Designing a Minibinder Against a Bacterial Universal Stress Protein

An exposed strand edge poses a double chemical problem: its backbone needs hydrogen-bond partners, while the side chains around it need neighbors of suitable shape and polarity. The site considered here, on a bacterial universal stress protein, combined such an edge with nearby helices and loops. All structures and outcomes below came from prediction, and none was measured.

Target sequence: MVTIKTILVPTDFSEFSKVALPYAVDIAKKYGAKITLFHVFDEELLSPIFFEAGGKAEQYFQRLKADFDSAVEQFLEDIDTEDVEIETHLANGKPFVEILRFIKSNGMDLVVMGTHGRSGLAHALMGSVTEKVVRKALCPVLVVRHPEMEFELV

Starting binder, 88 residues: MSEEEKKYQVIVELNPDEFEKAFELLNELRKRGIFAFIEIDADSGKPVVISGDPNMSPEEIKEIIESILKEDEDIEYYIEVEAEKEEN

Predicted complex (target, then binder):
Amino acid sequence: MVTIKTILVPTDFSEFSKVALPYAVDIAKKYGAKITLFHVFDEELLSPIFFEAGGKAEQYFQRLKADFDSAVEQFLEDIDTEDVEIETHLANGKPFVEILRFIKSNGMDLVVMGTHGRSGLAHALMGSVTEKVVRKALCPVLVVRHPEMEFELV
Amino acid sequence: MSEEEKKYQVIVELNPDEFEKAFELLNELRKRGIFAFIEIDADSGKPVVISGDPNMSPEEIKEIIESILKEDEDIEYYIEVEAEKEEN
């Protein structure tokens, strides 16, 4: 018998990550699982911003948390989550490291992630964060491949 | 020329209403220590179990998968071996 109590949904709030959420919600409804929406601020991308902001680190992190809360609100706006418990978690560090750490520390049962698709059947090409999570996670990983979406020229 | 690192994946495609069976297959593979995950194409909704192991041939993995799936004679699936593409 398959039991799923906890589902981790890492997101960067892109359309690629958004396609995974309806599948996570459907699974959560089916199994009575709780969803954790998980976002990681990458410290390496933020270092120049710290120096140029000129402000105190605490004020900057409060701004990040407010932006995160707003992004979550928009991300969920058009998704039917009525019977699903959803919590949010914001971490700071390298995305794949923090995702893997959270899975291990909290004993997550399933990770549901998005990636952009390739033409044809089942291709395992994916972004570096998704690939590292798929290869190293201590729990099963479900990858939802986004329909081909026009970016500039792929 | 040295060409010693070839990577293969064993790919099992199931019907959209067979997600639970895809998840069961995934769990059975992981119990055996075989790397596996599920990919869903958002257009078709078909779950695809992708698996591989650096210490097993693709034929060995395919035989394991077929033995697991044959226990449920009602299941319909497509299975193939695919060379893993290199990223540029």

The binder's second strand paired with the target's edge, Ile38 bonding to the backbone of Val141 and Val143, and Ile40 to that of Val143 and Arg145. From the binder's first helix, Phe19, Phe23 and Leu26 rested on nonpolar target residues. Each step altered the best design so far, called the baseline, and was compared with it. Substitutions always refer to the binder.

The first step combined Gln9Ile, in the first strand, with Phe23Glu, and predicted binding was far weaker. No reliable complex emerged. Gln9 had made no lasting contact, whereas Phe23 had covered the target's Val2, Ile4, Leu110 and Pro140. Burying a carboxylate there would probably be costly, although the substitutions were not tested separately.

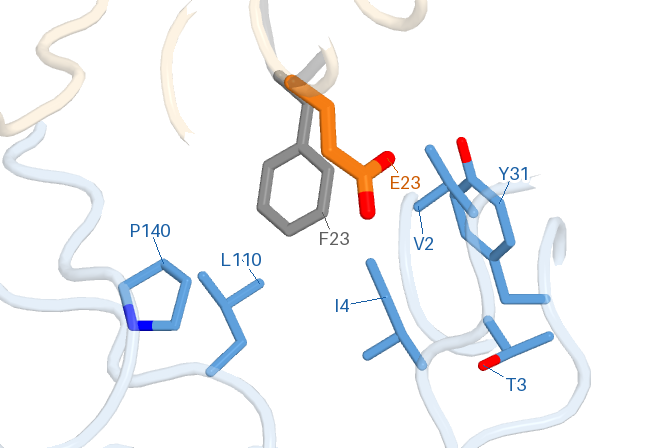
Phe23Glu overlaid on the earlier pose near target Val2, Ile4, Leu110 and Pro140, with the old side chain gray, the new one orange and target residues blue. These views use one predicted model apiece and draw its polar contacts as dashes; the discussion ignores those that don't recur across predictions.

Glu20Tyr with Ile40Val left computed binding about level. On the binder's helix, Tyr20 lay against the target's Tyr31, which glutamate had only grazed. Val40 kept the backbone bonds and the packing on target Tyr23 and Leu142, and added Val144. A few contacts elsewhere lapsed, and the starting design remained the baseline.

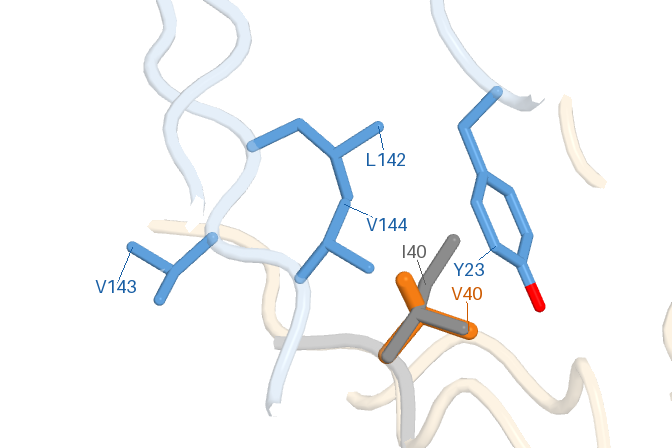
Ile40Val beside target Tyr23, Leu142, Val143 and Val144.

Phe19Leu was predicted to boost binding. Leucine touched the same target residues as the ring had, Ile27 and Leu142, while the binder's Phe23 gained Ile27 and lost Pro140. The smaller side chain may have let the helix settle more comfortably, though the contacts alone did not explain the gain. This variant became the baseline.

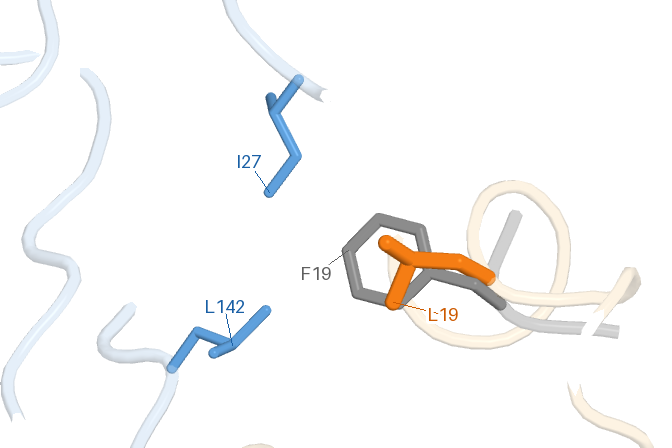
Phe19Leu next to target Ile27 and Leu142.

With Leu19Lys and Asp41Asn, computed binding fell steeply, and the binder could not be placed with confidence. Lysine brought charge to a position that had faced the target's Ile27 and Leu142. Asparagine, on the second strand, removed the charge that had paired with target Arg145. Either could have contributed.

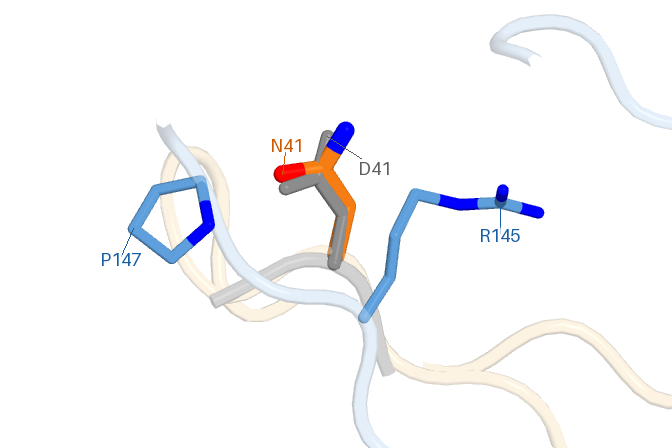
Asp41Asn near target Arg145 and Pro147.

The next step paired Gln9His with Phe23Leu, and predicted binding was stronger. His9 gave up a hydrogen bond from glutamine to the backbone of target Leu121. Leu23 kept the target's Ile27 and Leu110, released Val2, Ile4 and Leu142, and reached Tyr31. The binder's Glu20 also met Tyr31, and its Asn27 met Val2. A better-seated helix was a plausible cause, but neither substitution could be credited alone. Both entered the baseline.

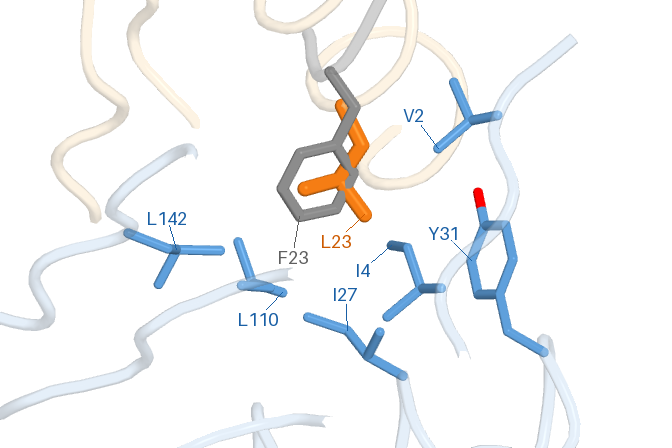
Phe23Leu among target Val2, Ile4, Ile27, Tyr31, Leu110 and Leu142.

Glu20Lys together with Leu23Asp was predicted to diminish binding greatly. No dependable pose was found. Glu20 had lain against the target's Lys30 and Tyr31, so lysine risked repulsion, while aspartate put charge where leucine had covered Ile27, Tyr31 and Leu110. As in the first step, the cost of stripping water from an acid at position 23 was a likely factor.

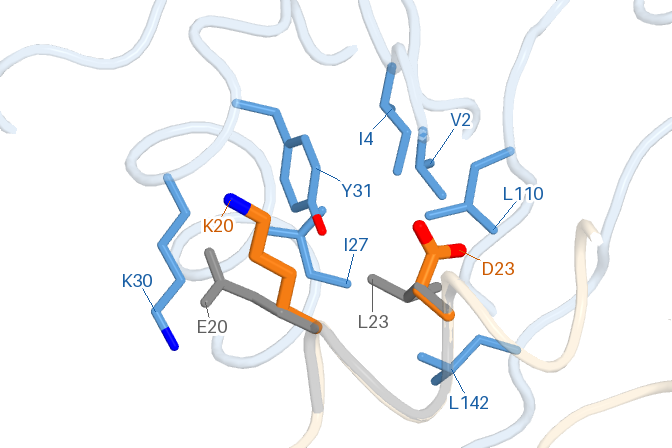
Leu23Asp and Glu20Lys superimposed on the earlier pose, near target Ile27, Lys30, Tyr31 and Leu110.

His9Leu made no real difference to predicted binding, and histidine stayed. Neither side chain held a lasting target contact, suggesting that position 9 mattered little in this pose. The binder's Phe37 and Glu39 picked up target Val143, without evident benefit.

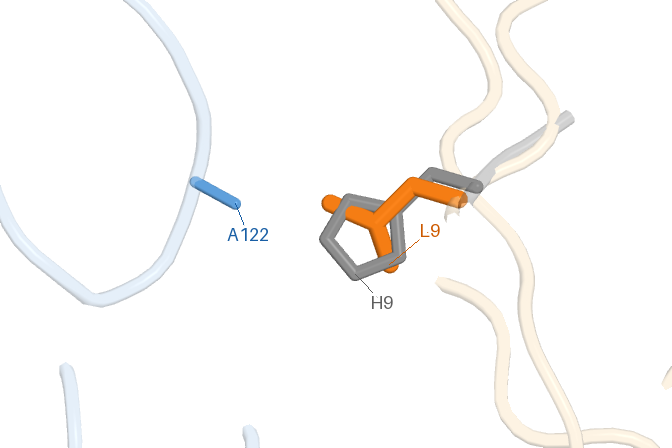
His9Leu with target Ala122.

After Ser44Arg, computed binding was also essentially unchanged. This binder loop position stayed clear of the target with either residue, so the added charge had no steady partner. Serine was retained.

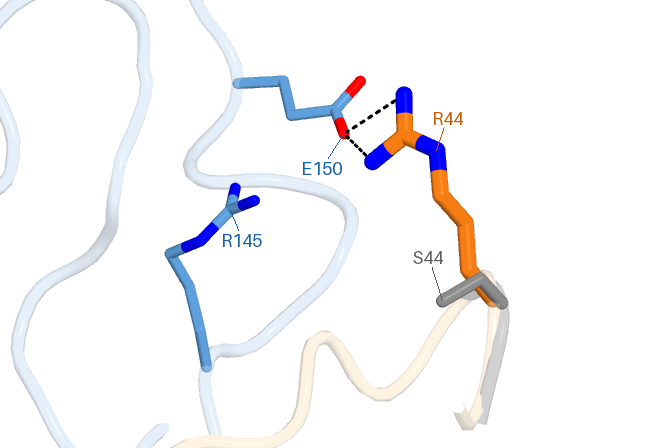
Ser44Arg with target Arg145 and Glu150.

Phe37Leu and Ala42Arg together sent computed binding sharply down. The prediction gave no trustworthy arrangement of the chains. Phe37, on the second strand, had covered the target's Met126 and Val134, and Ala42, in the following loop, had bonded to the backbone of Arg145. Leucine may have covered too little, or the new arginine may have crowded and repelled the target's own.

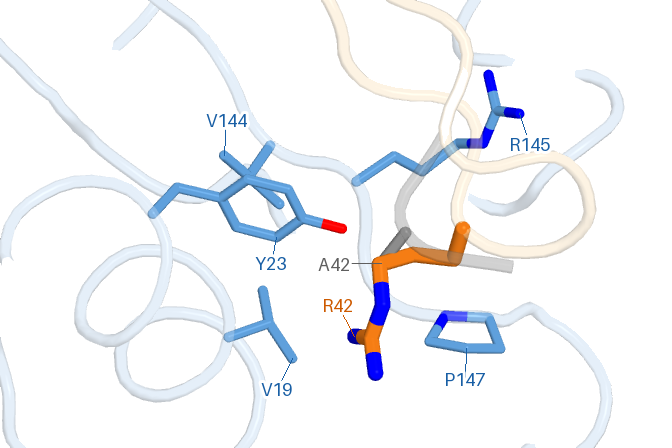
Ala42Arg near target Val19, Tyr23, Arg145 and Pro147.

Predicted binding was much weaker with Ile40Tyr and Ala42Tyr. Tyr40 kept its backbone bonds but exchanged target Leu142 for Val144. Tyr42 packed against the target's Val19, Tyr23 and Pro147, yet lost the backbone bond to Arg145. The binder shifted, and its Leu23 left target Ile27 and Tyr31. The rings apparently found room at the expense of the existing fit.

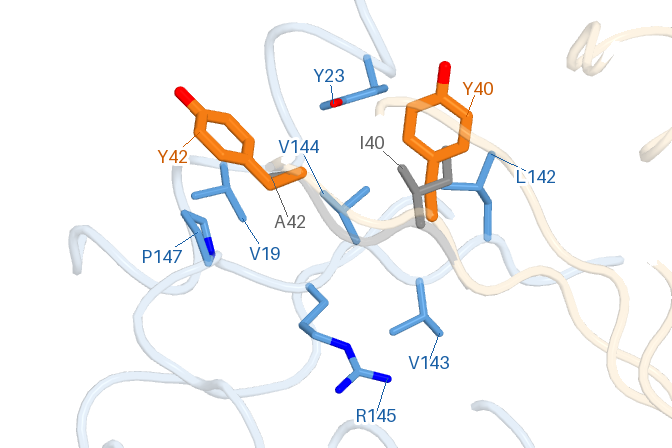
Ile40Tyr and Ala42Tyr among target Val19, Tyr23, Leu142, Val144, Arg145 and Pro147.

The pair Arg30Met and Ile40Asp was predicted to diminish binding severely. On the binder's helix, methionine still touched target Cys139 and Pro140 but could not replace arginine's hydrogen bond to the Cys139 backbone. Asp40 maintained the strand pairing but lost target Leu142, and the binder's Leu23 again left Ile27 and Tyr31. Intact strand pairing did not seem sufficient by itself.

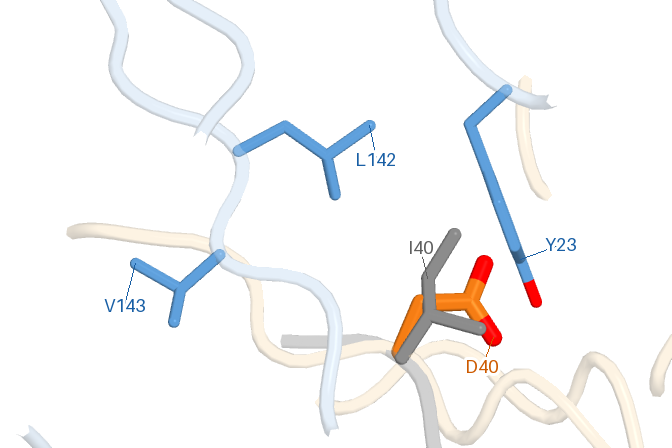
Ile40Asp beside target Tyr23, Leu142 and Val143.

Leu19Val with Leu23Phe drove computed binding far down. Valine no longer reached the target's Ile27. Phe23 recovered its former nonpolar partners, but the binder's Glu20 lost target Lys30 and Tyr31, and its Asn27 lost Val2. Phenylalanine had been tolerated here earlier, so the short valine, or the combination, may have unseated the helix.

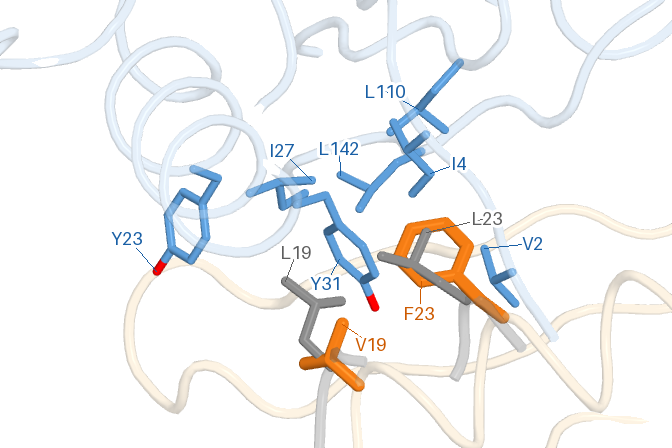
Leu19Val and Leu23Phe near target Val2, Ile4, Ile27, Tyr31, Leu110 and Leu142.

Predicted binding held roughly steady with Glu39Asn, which was not adopted. This strand position traded a salt bridge with target Arg145 for packing on Val143. The bridge was perhaps exposed to water and therefore worth little.

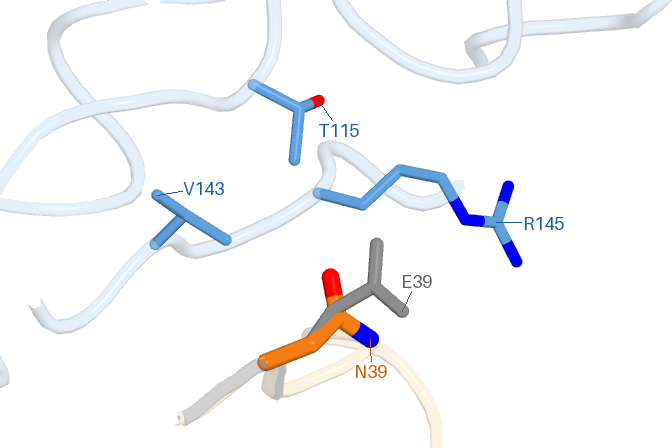
Glu39Asn near target Thr115, Val143 and Arg145.

Leu26Ile with Ile38Gly scarcely moved computed binding, and the baseline stood. Ile26 touched target Pro140 as leucine had. Gly38 lost the packing on Leu142 but preserved the bonds to Val141 and Val143, suggesting that this binder position served mainly through its backbone.

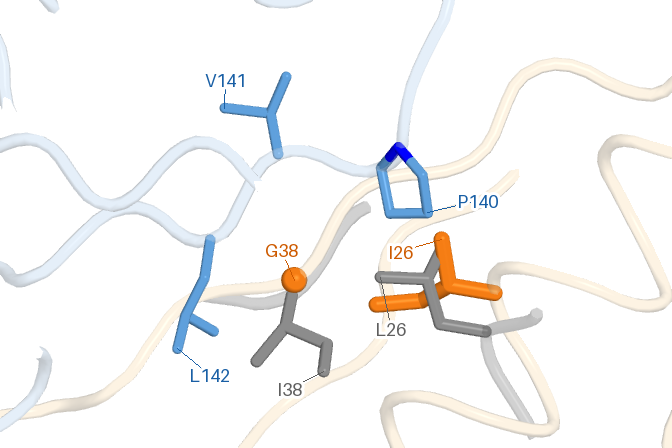
Leu26Ile and Ile38Gly by target Pro140, Val141 and Leu142.

Asp41Lys made predicted binding weaker. In this baseline aspartate only brushed target Arg145, and lysine had no lasting contact. The binder's Glu20 also lost target Tyr31, and its Leu23 lost Ile27. An acid near Arg145 may have helped even at a distance, which would also fit the earlier variant containing Asn41.

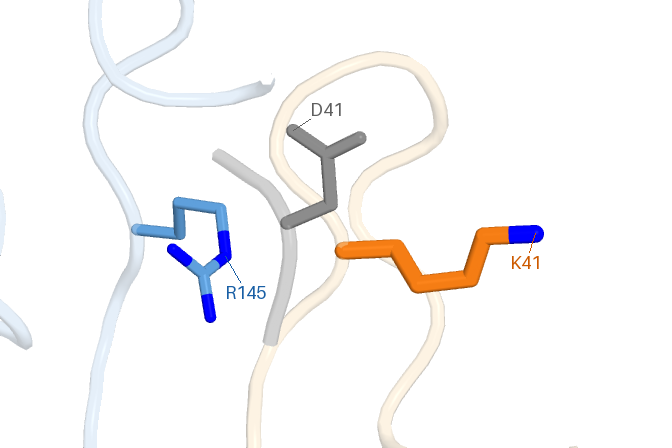
Asp41Lys with target Arg145.

With Asn27Phe, on the binder's helix, computed binding went up. Asparagine had touched only target Val2, whereas the ring spread over Val2, Ile4, Leu110 and Pro140. This was the patch that Phe23 had covered at the start, now reached from one helical turn farther along. Burying it probably outweighed the contacts lost between binder Leu23 and target Leu110, and between binder Arg30 and target Cys139. The substitution was kept.

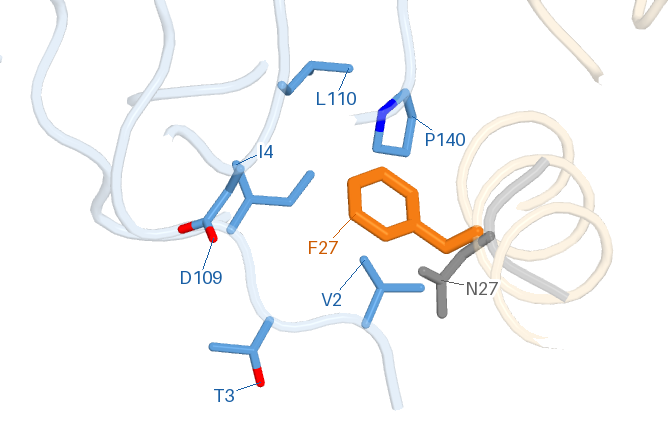
Asn27Phe against target Val2, Ile4, Leu110 and Pro140.

That variant was the best overall. It carried Gln9His, Phe19Leu, Phe23Leu and Asn27Phe, its interface was modelled with confidence, and its predicted binding was far stronger than that of the starting design.

Final sequence: MSEEEKKYHVIVELNPDELEKALELLFELRKRGIFAFIEIDADSGKPVVISGDPNMSPEEIKEIIESILKEDEDIEYYIEVEAEKEEN

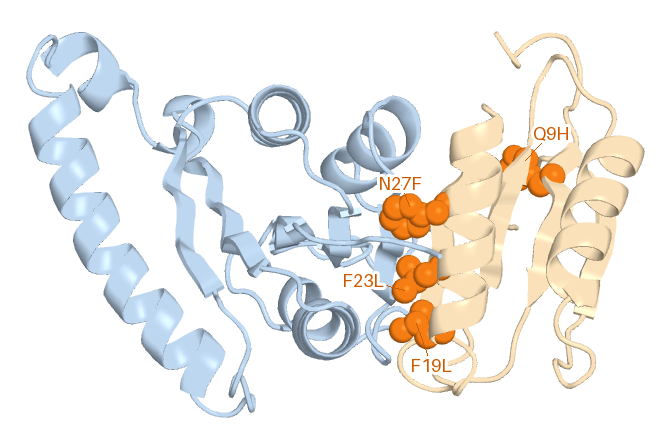
The whole final complex, with the target pale blue, the binder pale orange and side chains that differ from the start as orange spheres.

The predictions favored a binder that paired with the target's strand edge while laying a nonpolar helix face beside it. On the helix, they favored leucine at 19 against target Ile27, leucine at 23 against Ile27 and Tyr31, and phenylalanine at 27 over Val2, Ile4, Leu110 and Pro140. Binder Glu20 paired with target Lys30, and binder Arg30 bonded to the backbone of Ala137 and Cys139. Along the strand, binder positions 38, 40 and 42 supplied backbone bonds to target Val141, Val143 and Arg145. The favored side chains were phenylalanine at 37, a branched aliphatic residue at 40, an acid at 41 and a small residue at 42, while positions 9, 38, 39 and 44 appeared tolerant.

The predictions argued against charge at binder positions 19, 23 and 40, valine at 19, bulk at 40 and 42, and lysine at 41. Only the last of these was tested alone, so the other cautions, like the preferences at 20, 23, 30, 37, 40 and 42, remained inferences from paired substitutions.